Residue replacements in an antibody Fv against oyster sulfhydryl light chain

Target, sulfhydryl light chain from Ostreidae (residues unprefixed): MCEITDSQREDIKSAFNLFDKDNSGFIDAAELKTVLQTLKQNPTDKDVEDMIAELDKNGNKKIEYDEFEKFMADKFKSPDEAEEEMRNAFKIFDKDGSGKIDAKELRHAMKSLGETMTDGEVDEMIKAADQDSDGKVDYSEFVKIMMK

Starting Fv (heavy chain H: and light chain L:, each numbered sequentially): VH: EVQLQQSGPELVQPGASVKISCKTSGYTFKFGYFHWVKQSHGKSLEWIGGIFLRNLLTSYKQSFKDKATLTVDKSSSTAYMELNSLTSEDSAVYYCATGLLDYWGQGTLVTVSA VL: DILLTQSPAILSVSPGERVSFSCRASQSINDHLHWFQQRINGSPRLLIEYASKLVSGIPSRFSGSGSGTDFTLTINSVESEDIADYYCQQGRSNPLTFGSGTKLEIK

Modelled complex:
Amino acid sequence: MCEITDSQREDIKSAFNLFDKDNSGFIDAAELKTVLQTLKQNPTDKDVEDMIAELDKNGNKKIEYDEFEKFMADKFKSPDEAEEEMRNAFKIFDKDGSGKIDAKELRHAMKSLGETMTDGEVDEMIKAADQDSDGKVDYSEFVKIMMK
Amino acid sequence: EVQLQQSGPELVQPGASVKISCKTSGYTFKFGYFHWVKQSHGKSLEWIGGIFLRNLLTSYKQSFKDKATLTVDKSSSTAYMELNSLTSEDSAVYYCATGLLDYWGQGTLVTVSA
Amino acid sequence: DILLTQSPAILSVSPGERVSFSCRASQSINDHLHWFQQRINGSPRLLIEYASKLVSGIPSRFSGSGSGTDFTLTINSVESEDIADYYCQQGRSNPLTFGSGTKLEIK
Repeated sequence: MCEITDSQREDIKSAFNLFDKDNSGFIDAAELKTVLQTLKQNPTDKDVEDMIAELDKNGNKKIEYDEFEKFMADKFKSPDEAEEEMRNAFKIFDKDGSGKIDAKELRHAMKSLGETMTDGEVDEMIKAADQDSDGKVDYSEFVKIMMK
Repeated sequence: EVQLQQSGPELVQPGASVKISCKTSGYTFKFGYFHWVKQSHGKSLEWIGGIFLRNLLTSYKQSFKDKATLTVDKSSSTAYMELNSLTSEDSAVYYCATGLLDYWGQGTLVTVSA
Repeated sequence: DILLTQSPAILSVSPGERVSFSCRASQSINDHLHWFQQRINGSPRLLIEYASKLVSGIPSRFSGSGSGTDFTLTINSVESEDIADYYCQQGRSNPLTFGSGTKLEIK
């Protein structure tokens, strides 16, 4: 579903390869801003720092192509595709198929999606979701609130 | 209630640039998309591009790739679109919209004099 | 890019009549077809999401159907406030695309 096209992959690879001169499959994290600018992105230096933290998981100042491609694939997702992906992550906890999960399970699913929101921010979003009398949250509605 | 308030109309000369703002209220400006849409007089809607607030990546329709630049300022909950090298073909109403296209700004009229 | 073809360009009907709007996609978009209304001098307004789901606050006289490539928006009893342009929009893949629109007129 969230597959990128061959043309999109070639654009990403071409931009990455400008800075992967030894064809190692890695670039220096310091090059990330310039690679992104080649792909028509306009990040701030702070944004680049945050992106490096996500992409350089082992802290060695190198960015692997496969991780970069995955990160850039979000650029090509439609809003409907992104909504569906999040809904599917919550669906793992919906064992009875009701379309609802409890608030604890919702927080766990948020963490597995890599969300950095505070517990207070999540609580505010849960309050906006239509919660039924048994303490369960309609996760399709919650996803719509997240996608706003 | 989610509300999107766009900056006012622009009358500009060919070759100039314009930057349109879209200020949000009632919306958590952390996760989701913002879109910009063009509508020339008497014509259909044309998606320009969007920005995914989670990772700040932008996507553009190919024809707007060199025309438009999308940015956000999270501290003021404001999205921006800059249009460069304006020609008469850029005269249109421009809308911002939330990620599922369910809330729209009031539109910003850009008129390029020629 | 996914092309959306709307037909006809203009629908002219009397108040109370049933009217249907057609939208055809150049390739399958499953149910990722959304319908918008735009009144004169107004912003687009989402009516139907995912082919058939009526958006909260939209009158029940509006309905949508279809999947794959052929989609229909229906107003079962047209009212004067329904005078507007109607657009379909696909969300299946970027770039997001809109149909050319159908103008609804009241005789």

All structures and binding effects described here were predicted by computation, and none was measured.

Round 1. H:T28N/H:Y103V/L:L96M was made in the starting Fv, the initial reference. H:T28 had no persistent contact, H:Y103 lay against K148, and L:L96 against P79. Predicted binding went down, and the replacements were dropped. H:N28 grazed M125, M146 and K148, H:V103 made no lasting contact, and L:M96 still met P79, while L:N94 lost its hydrogen bond to the K77 backbone. Removing the aromatic ring from K148 may have contributed, but no replacement was tested alone.

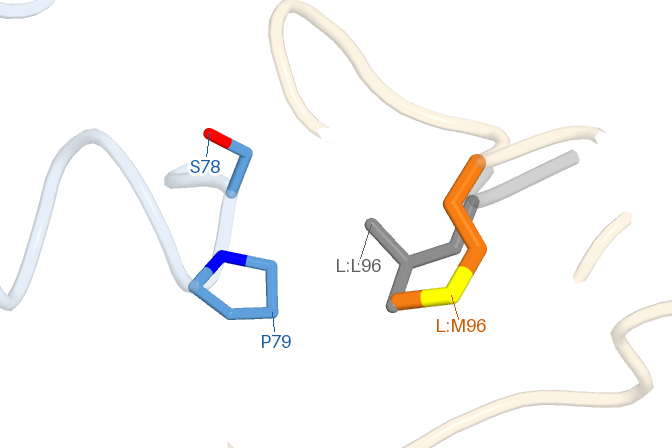
L:L96M with target S78 and P79, showing the old side chain in gray, the new in orange and target residues in blue. Only one of the repeated predictions is pictured each time, with dashes for its possible hydrogen bonds; the text follows the consensus of the predictions, so the two can differ.

Round 2. H:G99A/H:L100I/L:N94D altered both CDR3 loops. H:G99 had brushed P79 and M147, H:L100 had rested on both, and H-bonding to the K77 backbone came from L:N94, which also touched S78. When this set was modeled, the complex was greatly destabilized, and the reference stood. No reliable binding arrangement emerged, so contacts could not identify the cause.

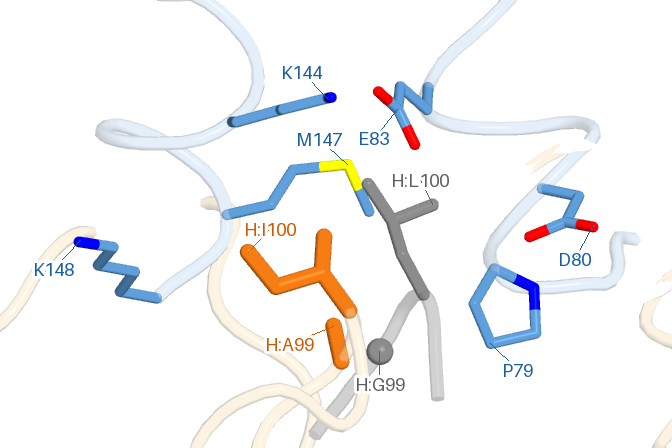
H:G99A/H:L100I with target P79, D80, E83, K144, M147 and K148.

Round 3. L:H32N replaced a CDR-L1 histidine that touched and hydrogen-bonded to D80. In this binder, it did not appreciably alter predicted binding and was not kept. Asparagine preserved both interactions, suggesting that an amide served this carboxylate as well as an imidazole.

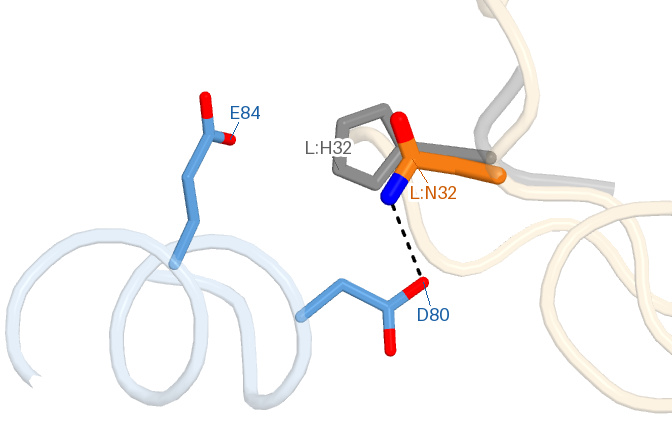
L:H32N with target D80 and E84.

Round 4. H:L56V shortened a CDR-H2 side chain resting on D47. Placed in the reference, it appeared favorable to computed binding and was carried forward. Valine still met D47, while H:F52 lost its packing against D74. A smaller hydrophobic group may have fitted better beside the acidic residue, although no new contact explained the gain.

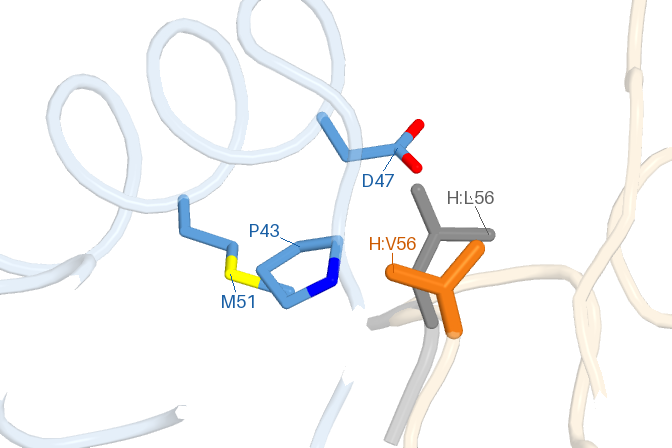
H:L56V with target P43, D47 and M51.

Round 5. H:F52R replaced a CDR-H2 ring that now only grazed D74. In this variant, predicted recognition of the target was better, and it became the reference. Arginine lay against D74 and formed a salt bridge with it, which probably outweighed the nearby positive charge of K77. Elsewhere, H:Y27 gained a hydrogen bond to the K148 backbone, H:F29 lost contact with M125 and I145, and H:L57 with D74.

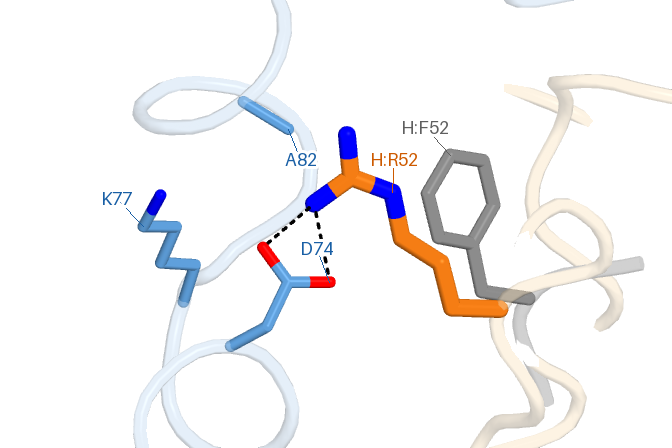
H:F52R with target D74, K77 and A82.

Round 6. H:G99K added a long, charged side chain in CDR-H3, where glycine had lightly touched P79, M147 and K148. With this replacement built in, the Fv was predicted to be a looser partner, and glycine was retained. Lysine packed against P79 and M147 but formed no salt bridge, so the cost of placing an unpaired charge among nonpolar groups may have exceeded the benefit.

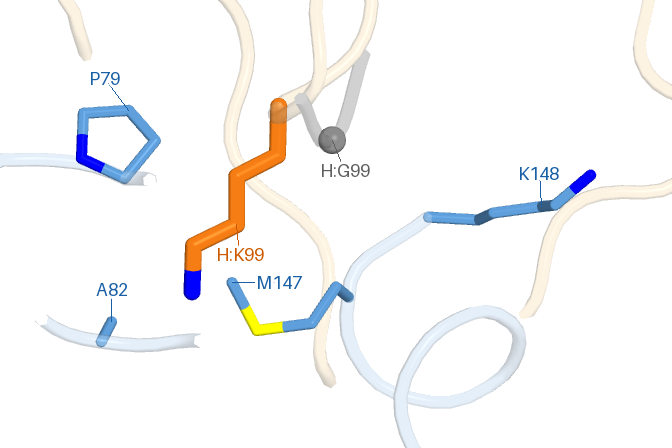
H:G99K with target P79, A82, M147 and K148.

Round 7. H:F31Y added a hydroxyl to a CDR-H1 ring lying against E115, M117 and M146. Predicted binding stayed put, as did the reference. Tyrosine kept the methionine contacts but not E115, and H:K30 gained packing on E121. Either aromatic ring apparently suited this methionine patch.

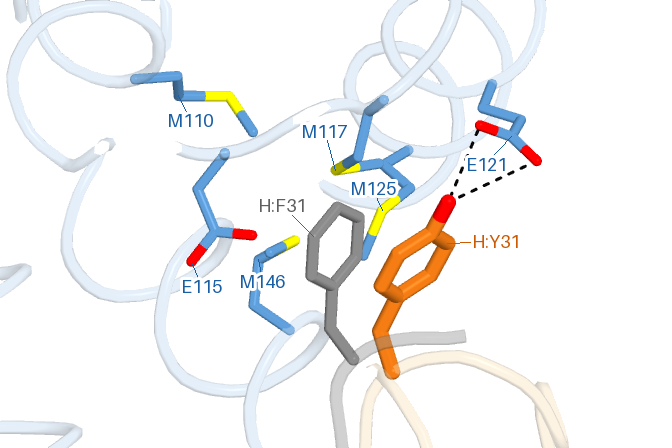
H:F31Y with target M110, E115, M117, E121, M125 and M146.

Round 8. H:V56L/H:S59R/L:G91A altered CDR-H2 and CDR-L3. H:V56 had contacted D47, H:S59 had grazed K75, and the L:G91 backbone had hydrogen-bonded to S78. When the set was modeled, the complex was strongly destabilized, and the variant was discarded. The Fv could not be placed on the target with confidence. Reversing round 4 and bringing arginine near K75 were plausible liabilities, but the effects could not be separated.

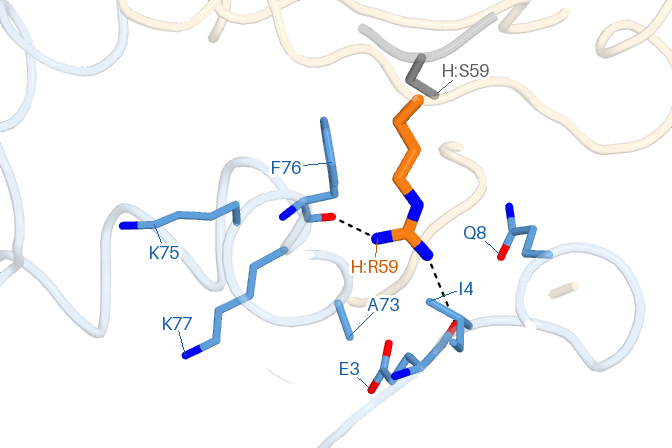
H:S59R with target E3, I4, Q8, A73, K75, F76 and K77.

Round 9. H:L100M replaced the CDR-H3 leucine that sat against P79. In this binder, it left predicted binding essentially unaltered and was not adopted. Methionine kept P79 and also reached D80, probably acting as an equivalent nonpolar surface.

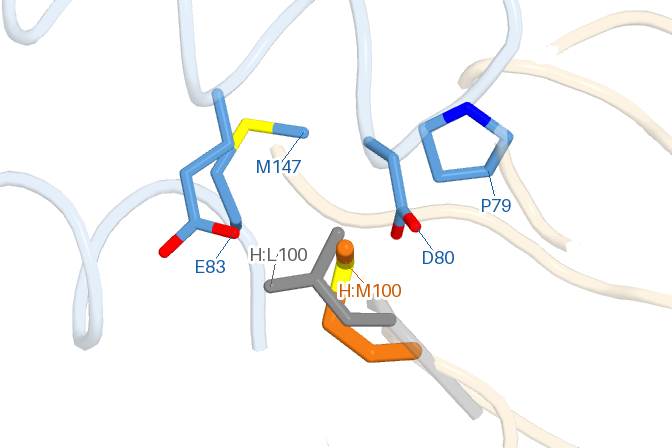
H:L100M with target P79, D80, E83 and M147.

Round 10. H:L100N put a polar amide at the same P79 contact. It seemed inconsequential for computed binding, and leucine remained in the reference. Asparagine still touched P79 and hydrogen-bonded to E83, while H:R54 gained a salt bridge with E54. These polar gains may have merely offset the cost of removing water from the amide.

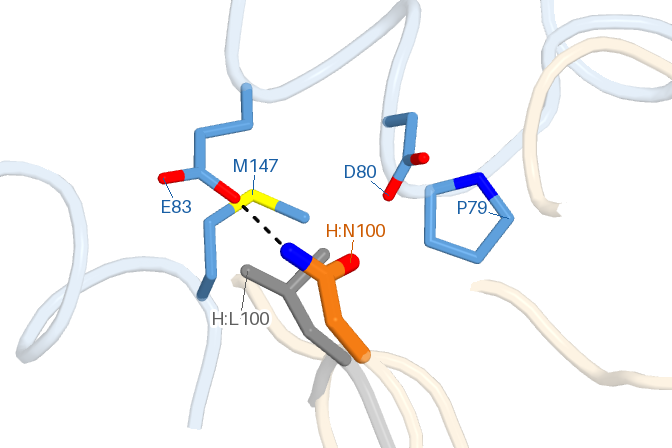
H:L100N with target P79, D80, E83 and M147.

Round 11. H:D102E lengthened a CDR-H3 acid in marginal contact with K148. In this variant, predicted recognition was intact but no better, and the reference was kept. Glutamate made no persistent contact, although the H:G32 and M146 backbones became hydrogen-bonded. Neither acid appeared to contribute much directly.

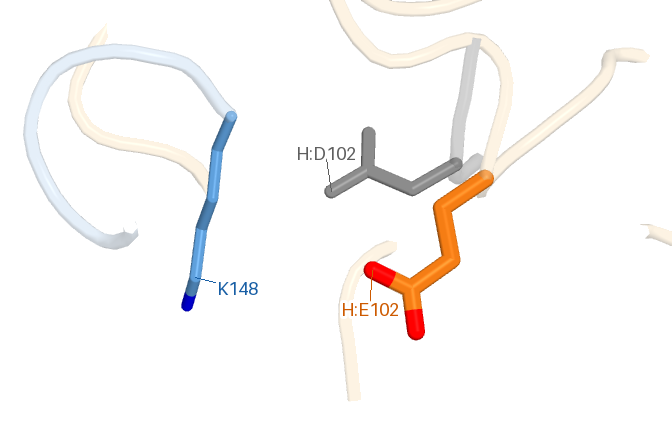
H:D102E with target K148.

Round 12. H:T98E placed an acid at another CDR-H3 position that skimmed K148. With it built in, the Fv was predicted to be an essentially unchanged partner, and threonine was retained. Glutamate likewise only skimmed K148, without a salt bridge. H:Y103 gained a hydrogen bond to K148, H:Y27 lost its packing and hydrogen bond there, and H:R52 was no longer close to K77. These shifts may have cancelled.

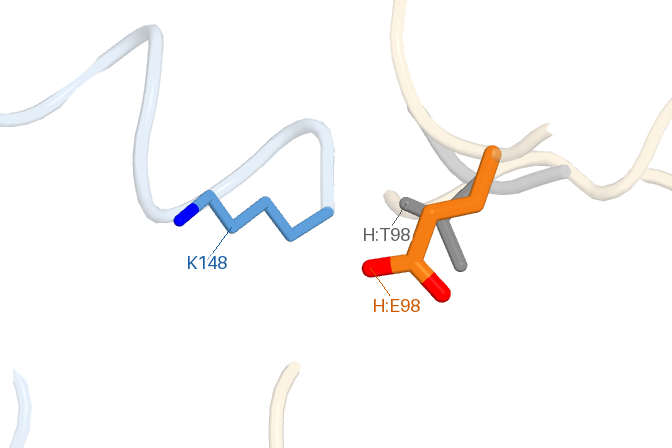
H:T98E with target K148.

Round 13. H:R52K exchanged the arginine that was paired with D74 and lay near K77. Predicted binding held level, and arginine stayed. Lysine kept the packing and salt bridge at D74 without approaching K77, suggesting that positive charge mattered more than the group carrying it.

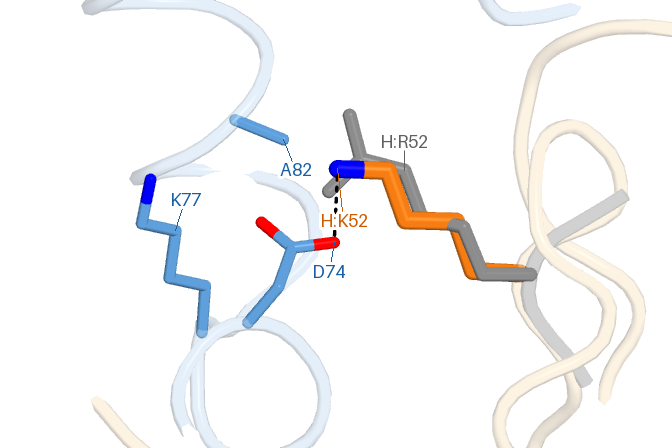
H:R52K with target D74, K77 and A82.

Round 14. H:R54K/H:S59E/L:H34N altered CDR-H2 and CDR-L1. H:R54 had formed a salt bridge with D74, H:S59 had brushed K75, and L:H34 had hydrogen-bonded to D80. When the set was modeled, complex stability was largely unaffected, and the reference stood. H:E59 paired with K75 and touched F76, but H:K54 only grazed D74, L113 and E115. L:N34 lost D80, and H:Y27 lost its bond to the K148 backbone. The new salt bridge may have balanced these losses.

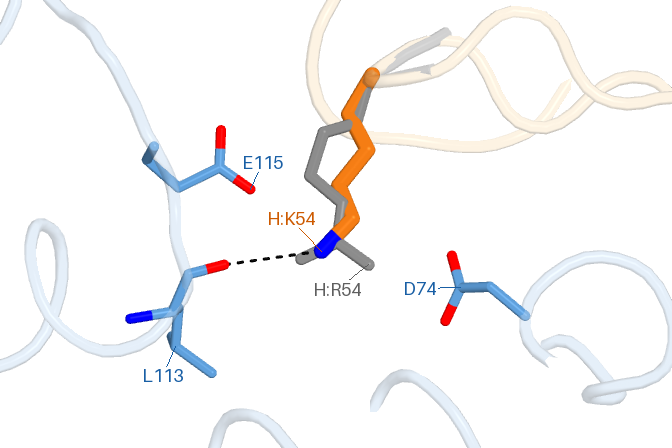
H:R54K with target D74, L113 and E115.

Round 15. H:F34M/L:V55L/L:G91R altered CDR-H1, CDR-L2 and CDR-L3. Only L:G91 had made steady contact, through a backbone hydrogen bond to S78. In this binder, the set boosted predicted binding and was adopted. L:R91 kept that bond, added packing and a backbone hydrogen bond with D80, and formed salt bridges with D80 and E83. H:M34 and L:L55 made no lasting contact. Elsewhere, H:K30 packed against E121, H:T98 against K148, and H:G32 bonded to the M146 backbone. H:Y27 lost its K148 hydrogen bond, H:H35 lost P79, and H:R52 was no longer near K77. Charge pairing by L:R91 was the likeliest explanation, but it was not isolated.

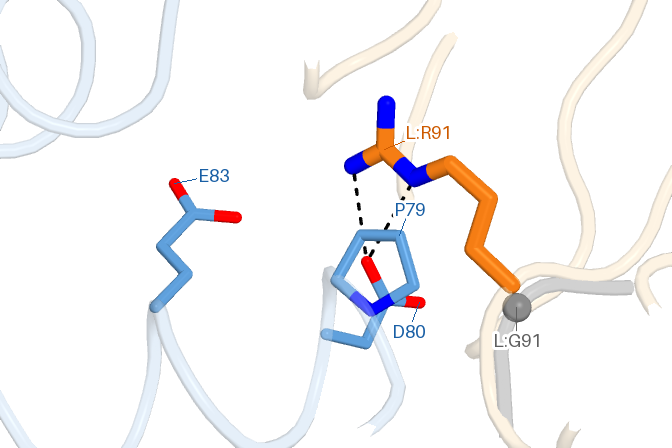
L:G91R with target P79, D80 and E83.

The best design carried H:F34M/H:F52R/H:L56V/L:V55L/L:G91R and was predicted to bind far better than the starting Fv, with a confidently modeled interface.

Final Fv: VH: EVQLQQSGPELVQPGASVKISCKTSGYTFKFGYMHWVKQSHGKSLEWIGGIRLRNVLTSYKQSFKDKATLTVDKSSSTAYMELNSLTSEDSAVYYCATGLLDYWGQGTLVTVSA VL: DILLTQSPAILSVSPGERVSFSCRASQSINDHLHWFQQRINGSPRLLIEYASKLLSGIPSRFSGSGSGTDFTLTINSVESEDIADYYCQQRRSNPLTFGSGTKLEIK

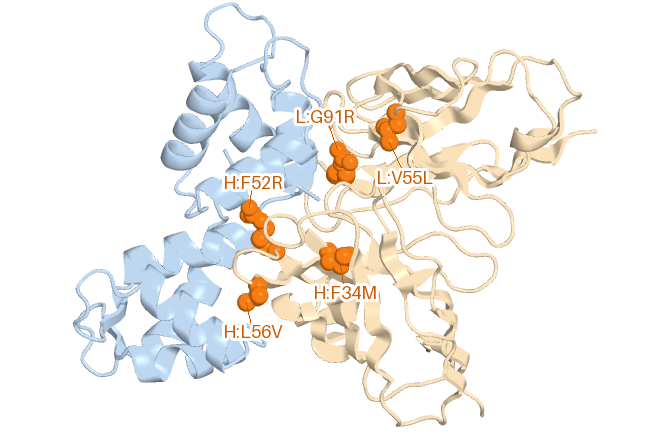
The final complex, with the target in pale blue, the Fv in pale orange and side chains differing from the start as orange spheres.

Overall, the predictions favored positive charge facing the target's acids: arginine or lysine at H:52 for D74 and, with less certain attribution, arginine at L:91 for D80 and E83. Hydrogen-bonding side chains at L:32, L:34 and L:50 surrounded D80, while H:K30 paired with E121 and L:E49 with K144. Nonpolar contacts came from an aromatic ring at H:31 against M117 and M146, H:Y33 against M147, H:L57 against F71 and M72, and L:L96 against P79, although H:33 and H:57 were never varied. Valine was preferred to leucine at H:56, and H:100 accepted leucine, methionine or asparagine. The predictions disfavored lysine at H:99, beside P79 and M147, and the combinations H:T28N/H:Y103V/L:L96M, H:G99A/H:L100I/L:N94D and H:V56L/H:S59R/L:G91A, the latter two strongly.